The target is a DUF1433 domain-containing protein from Bacillaceae, or possibly one domain of it. Its site is an exposed strand edge flanked by loops.

Target sequence: MNSEKNAFDDETISKAKSVTKSYVQNNYKEVQSIELTEPYINPMGAMTIDGEANNIGFSITINEDFSIAGISEEANFPSRKKECMKEACEY

Starting minibinder, 63 residues: MKRLYIVTVYFENGERTYYFYDEELLRRFLRSLKEGGFSFEILDFKEEGNVVEIRLRVFYRRR

Co-folded model of the target and the binder:
């Protein structure tokens, strides 16, 4: 098992976590807590952060320009805001 | 014109909803499922404007 901290510098890690928190807070209702793990490269070759919102798991994939490429939500994840259903709200 | 793919995946122990803002990422996801030994079945497919909604049932290929 390799630690990937050395694959990303501290500025990249900080920004990736920041956009992740902002994305979740701005696109989902009633988010009361967010916990994040360290970024890693997933098997598809993309920077990914695993985390929890209100203790429910999610995984988010981040582009090199720090835009969000995608997110996966476990069952019972906080509901998406209605106005953000067809297009992501700003983050 | 940017497409949003909303993929709801049902597996035996729960469900997971994916939002993909890049078609290539969706294709890589599906490929990774097959390479990982999973099979999937499309339960529903809808396209409305820029939004594509897909419902998948995913299960291990056990023989």
């Amino acid at each position: 098992m390799n630690s990937e901290k050395n694959a990303f510098d501290d500025e990249t890690i900080s920004k990736a976590k920041s956009v992740t928190k902002s994305y979740v807070q701005n696109n989902y209702k009633e988010v009361q807590s967010i916990e994040l793990t360290e970024p890693y490269i997933n098997p598809m070759g993309a920077m990914t952060i695993d985390g929890e919102a209100n203790n429910i798991g999610f995984s988010i994939t981040i582009n090199e320009d720090f835009s969000i490429a995608g997110i996966s939500e476990e069952a019972n994840f906080p509901s998406r805001k209605k106005e953000c259903m067809k297009e992501a709200c700003e983050y | 014109m940017k497409r949003l793919y909303i993929v709801t995946v049902y597996f035996e122990n729960g469900e997971r909803t994916y939002y993909f803002y890049d078609e290539e990422l969706l294709r890589r996801f599906l490929r990774s499922l097959k390479e990982g030994g999973f099979s999937f079945e499309i339960l529903d497919f809808k396209e409305e404007g820029n939004v594509v909604e897909i419902r998948l049932r995913v299960f291990y290929r056990r023989r």

The binder's second strand and the following loop pair with the target backbone from Ala69 to Ala75, while its helix rests against target Met44. All structures and binding outcomes here are computed predictions, not measurements. Mutated residues always belong to the binder, and the partners they touch to the target.

## Mutant 1

What follows from I6K, R16G and N50T? Strand residue Arg16 hydrogen-bonds to target Ser72 and lies against Glu74, while Ile6 grazes Met85 and Asn50 grazes Lys86.

The trio is predicted to impair binding greatly, leaving no reliable pose. Losing arginine's contacts may contribute, as may placing flexible glycine in a strand.

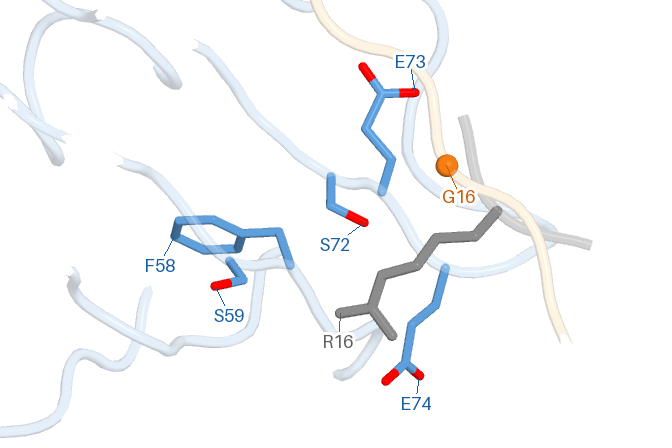
R16G near target Ser72 and Glu74, with the old side chain gray, the new residue orange and target residues blue. In every panel, a dashed line is a polar contact in that particular model; the text counts only contacts that most of the models share.

## Mutant 2

How do Y19T, F20L and N50H fare? Tyr19 pairs with the backbone of target Ile71 and contacts Glu73 and Arg80. Phe20 brushes Ala69 and Gly70, and loop residue Asn50 brushes Lys86.

Binding is predicted to improve greatly, making this the running best. Thr19 keeps the pairing and hydrogen-bonds to Arg80, His50 rests on Lys86 and bonds to its backbone, and Leu20 adds no contacts. The new hydrogen bonds plausibly help, though no mutation is isolated.

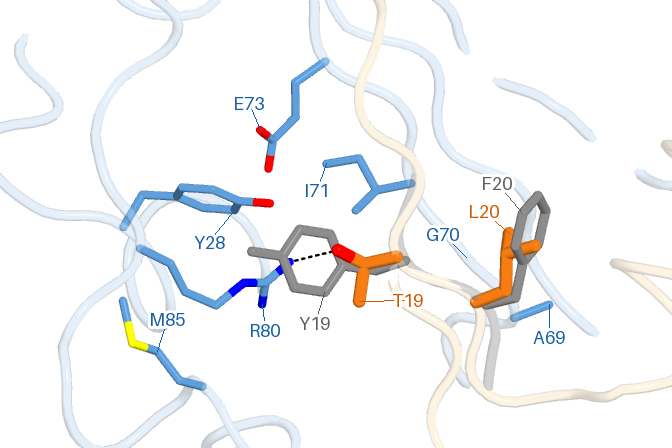
Y19T and F20L beside target Ala69, Gly70, Ile71 and Arg80.

## Mutant 3

What about E15P, S32A, F45Y and R63Q? Glu15 lightly touches target Glu73 through Ala75, helical Ser32 skims Met44, and Phe45 and Arg63 have no lasting contact.

This set is predicted to improve binding and is carried forward. The contacts at these positions stay the same and do not explain the gain.

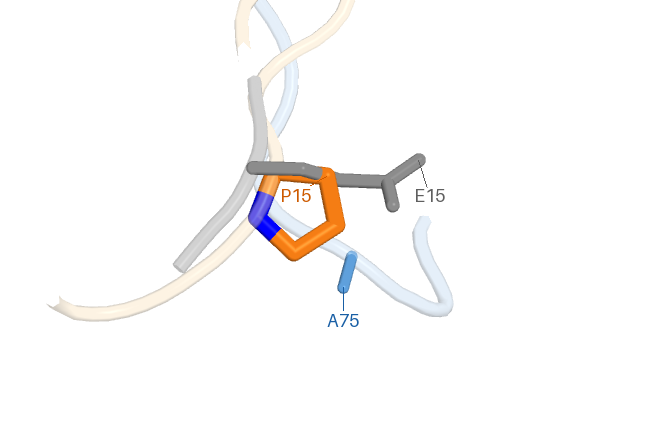
E15P beside target Ala75.

## Mutant 4

What do T19W, R28K and D44G do? Thr19 hydrogen-bonds to target Arg80, helical Arg28 leans on Met44, and Asp44 is off the interface.

They are predicted to impair binding. Trp19 reaches Ile71, Glu73 and Met85 but forfeits the Arg80 hydrogen bond, which may matter more than added surface. Lys28 still meets target Met44, although binder Leu25 no longer does.

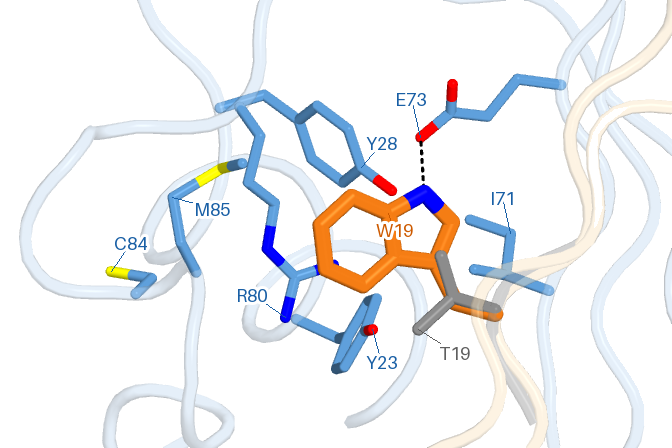
T19W among target Ile71, Glu73, Arg80 and Met85.

## Mutant 5

Where do L4A, L20F and L25K lead? First-strand Leu4 lies against target Lys86, Leu20 grazes Ala69 and Gly70, and helical Leu25 covers Met44 and Ala69.

Predicted binding is severely impaired, with no dependable pose. Alanine may be too short to reach Lys86, and lysine brings charge to a nonpolar patch.

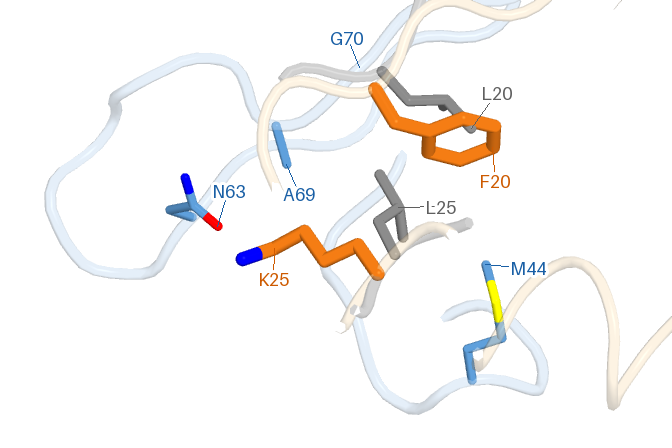
L25K and L20F, laid onto the earlier design's pose, near target Met44, Ala69 and Gly70.

## Mutant 6

How does T19W behave alongside S39V and F59R? Only Thr19, the partner of target Ile71 and Arg80, starts at the interface.

The combination is predicted to impair binding. Trp19 again trades the Arg80 hydrogen bond for one to Glu73, and binder Tyr21 loses target Ile68. Two setbacks in different company cast suspicion on tryptophan.

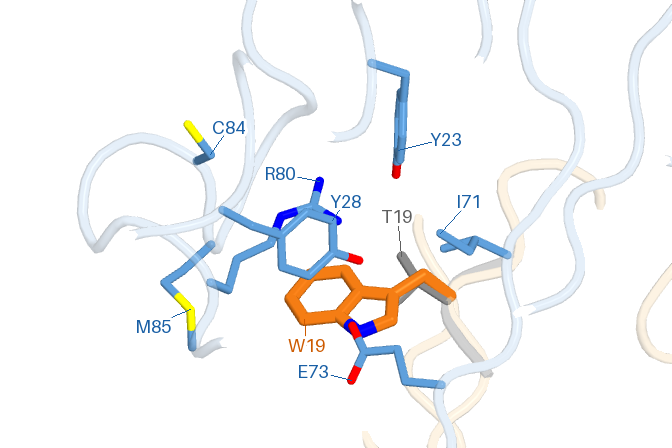
T19W near target Tyr23, Glu73 and Arg80.

## Mutant 7

What happens with P15K, L20S and F29G? All three original residues touch the target lightly: Pro15 around Ala75, Leu20 at Ala69 and Gly70, and Phe29 at Met44.

A large impairment of binding is predicted, and the binder's placement becomes uncertain. Removing two hydrophobic side chains may loosen its own fold.

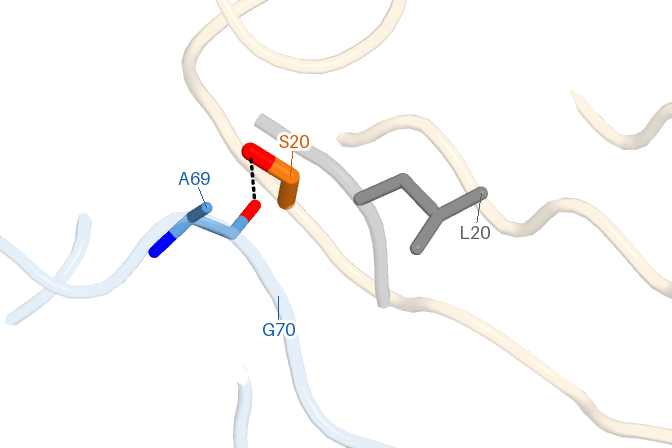
L20S beside target Ala69 and Gly70.

## Mutant 8

What comes of L4K, P15F, L20M and R28M? Leu4 contacts target Lys86 and Arg28 contacts Met44, while Pro15 and Leu20 skim the strand edge.

These mutations are predicted to impair binding sharply, and no trustworthy complex emerges. Repulsion between Lys4 and target Lys86 is one possible cause.

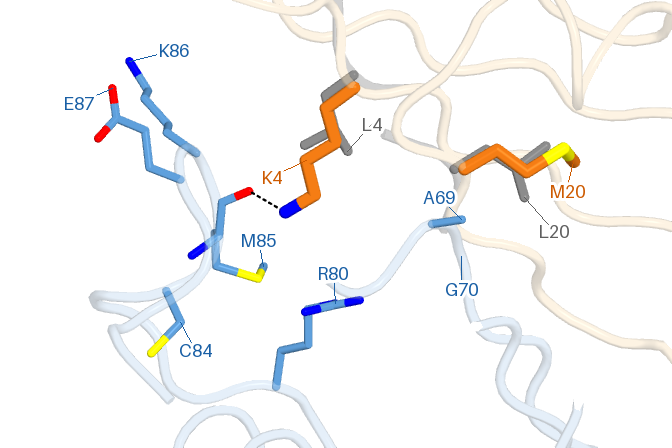
L4K and L20M with target Ala69, Gly70 and Lys86.

## Mutant 9

How do T19Y, L20F, Y45F and H50N compare? Thr19 and His50 hydrogen-bond to target Arg80 and Lys86 respectively, Leu20 brushes Ala69 and Gly70, and Tyr45 has no regular partner.

Restoring these starting residues is predicted to impair binding greatly. Both bonds vanish, and a new salt bridge from binder Glu48 to Lys86 apparently cannot compensate. This mirrors mutant 2.

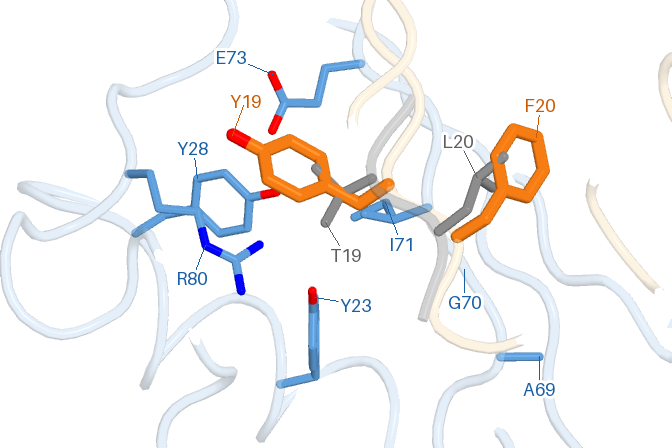
T19Y and L20F near target Gly70, Ile71, Glu73 and Arg80.

## Mutant 10

What is the effect of T8K, G36Q and Y60P? Thr8 in the first strand, Gly36 in the helix and Tyr60 in a loop all lack persistent target contacts.

Together they are predicted to improve binding, giving a new running best. The replacements also stay off the interface, so contacts offer no explanation. An effect on the binder's fold is possible.

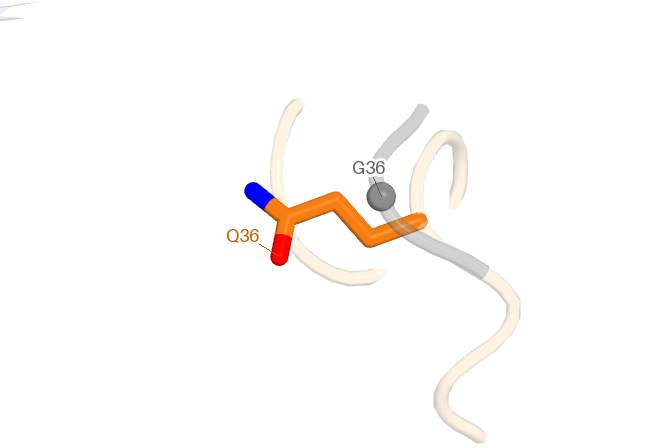
G36Q, with no target residue close enough to draw.

## Mutant 11

How do V9A, L25I and R28K play out? Leu25 and Arg28 share target Met44, Leu25 also meets Ala69, and Val9 is outside the interface.

Predicted binding is essentially unchanged, so the running best stays. Ile25 keeps only Ala69 and Lys28 merely grazes Met44, suggesting that this patch tolerates similar side chains.

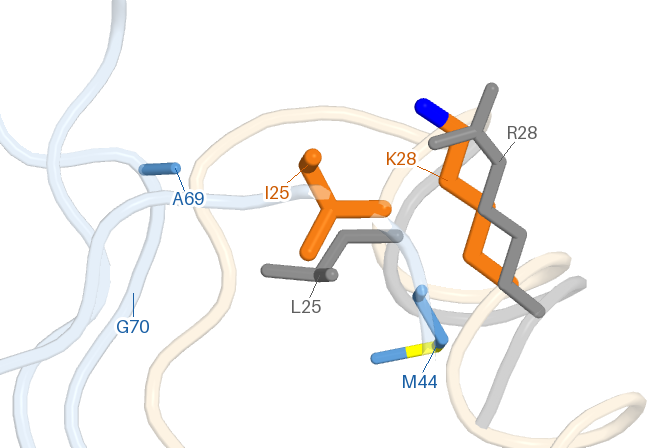
L25I and R28K near target Met44 and Ala69.

## Mutant 12

What if R28K comes with P15E and V58A? Pro15 now sits against target Ala75 with a backbone hydrogen bond, Arg28 contacts Met44, and Val58 has no stable partner.

This mutant is predicted to impair binding. Glu15 and Lys28 preserve those contacts, leaving the cause unclear. A benefit from proline's rigidity would fit mutant 3 too, but is never tested alone.

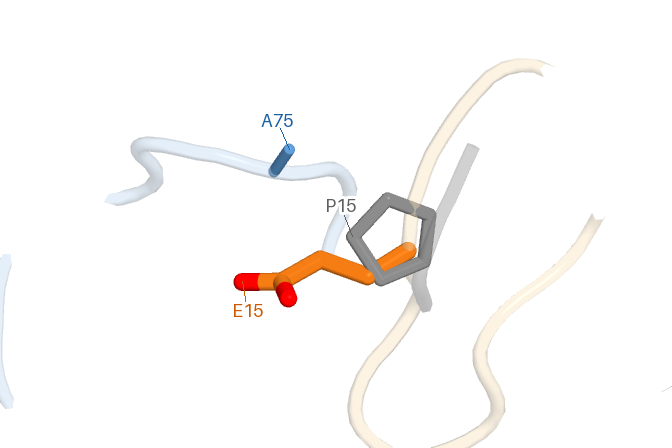
P15E next to target Ala75.

## Mutant 13

What do R16M, T19S and R28N bring? Arg16 bonds to target Ser72 and now forms a salt bridge with Glu74. Thr19 lies against Arg80, and Arg28 against Met44.

They are predicted to impair binding heavily. Met16 loses both polar interactions, Ser19 keeps its hydrogen bonds but not its packing, and Asn28 leaves Met44. Binder Leu4 and His50 also lose interactions with target Lys86. These losses probably add up.

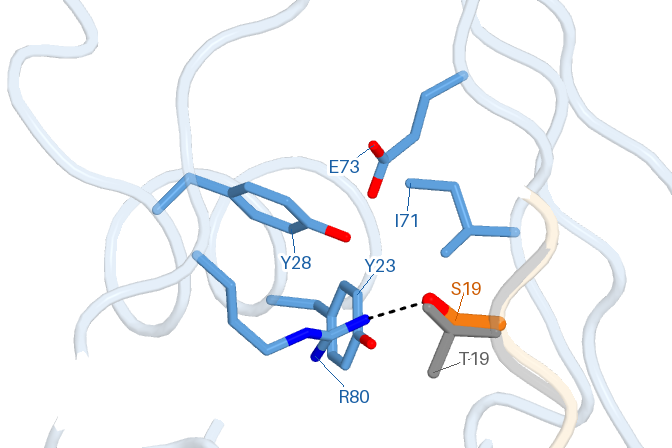
T19S near target Ile71 and Arg80.

## Mutant 14

How does the binder respond to R16L, Y21G and F29L? Arg16 engages target Ser72 and Glu74, and Phe29 skims Met44. Loop residue Tyr21 hydrogen-bonds to Tyr23, Arg80 and the Ala69 backbone while nestling against Ile68 and Ala88.

Modelled binding is greatly impaired, without a convincing pose. Glycine offers neither tyrosine's ring nor its hydroxyl, a likely cost alongside the lost arginine.

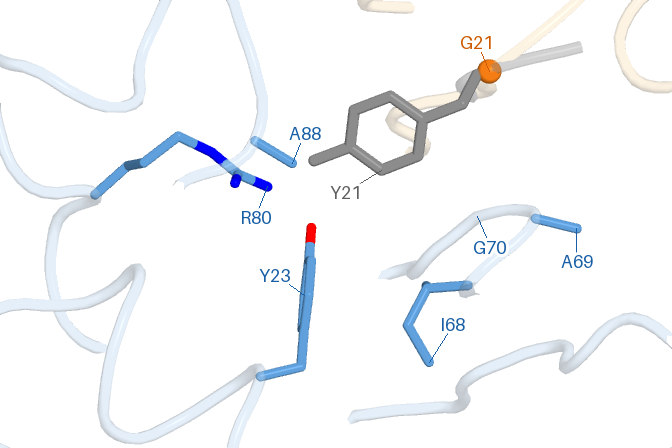
Y21G, laid onto the earlier design's pose, among target Tyr23, Ile68, Arg80 and Ala88.

## Mutant 15

What results from R16K, T19D and H50W? Arg16, Thr19 and His50 hydrogen-bond to target Ser72, Arg80 and Lys86 respectively.

The changes are predicted to impair binding severely, and the pose is unresolved. Keeping a positive charge near Glu74 and offering a negative one to Arg80 does not suffice here, perhaps because shape also matters.

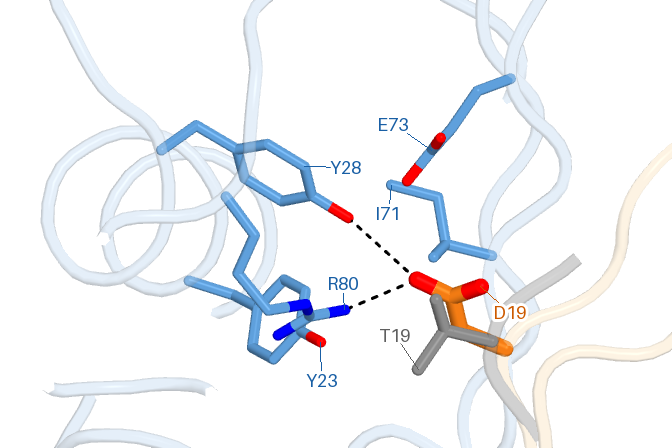
T19D near target Glu73 and Arg80.

## Mutant 16

How do L20Y, L25D and R28E turn out? Leu20 grazes target Ala69 and Gly70, Leu25 covers Ala69 and Met44, and Arg28 leans on Met44.

The prediction is a large impairment of binding. Tyr20, Asp25 and Glu28 make only glancing contacts, and binder Leu4, Thr19 and Tyr21 each lose some packing. Two carboxylates probably suit this nonpolar patch poorly.

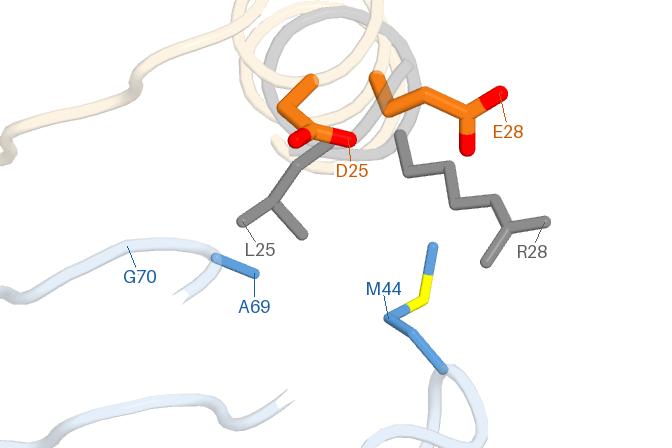
L25D and R28E facing target Met44 and Ala69.

## The resulting design

The overall best is mutant 10, predicted to bind far better than the start. It combines Y19T, F20L and N50H with E15P, S32A, F45Y and R63Q, then T8K, G36Q and Y60P.

Final sequence: MKRLYIVKVYFENGPRTYTLYDEELLRRFLRALKEQGFSFEILDYKEEGHVVEIRLRVFPRRQ

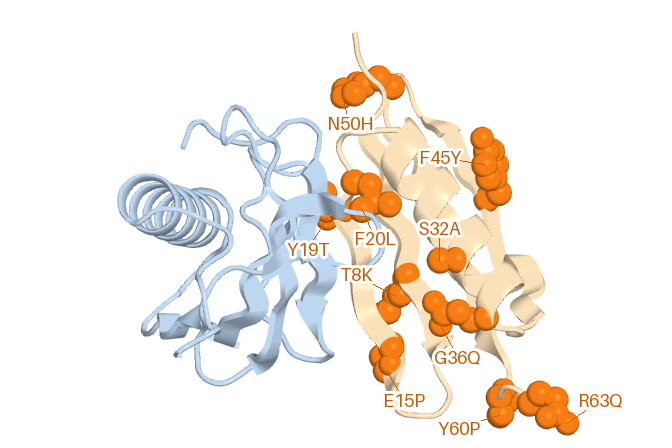
The final complex, with the target pale blue, the binder pale orange and side chains that differ from the start as orange spheres.

The predictions favor backbone pairing from binder positions 15, 17, 19 and 21 to target Ala75, Glu73, Ile71 and Ala69. Along that edge they favor arginine at 16 for Ser72 and Glu74, compact threonine at 19 for Arg80, and tyrosine at 21 for Tyr23 and Arg80. On the flanks, binder Leu4, His50 and Val51 meet target Lys86, while leucine or isoleucine at 25 and arginine or lysine at 28 suit the patch around Met44 and Ala69.

Because mutations came in groups, each preference is an inference. With that caution, the predictions favor keeping binder Pro15 and Leu20, and avoiding large aromatics at 19, charges at 4 or 25, and the loss of Arg16 or Tyr21.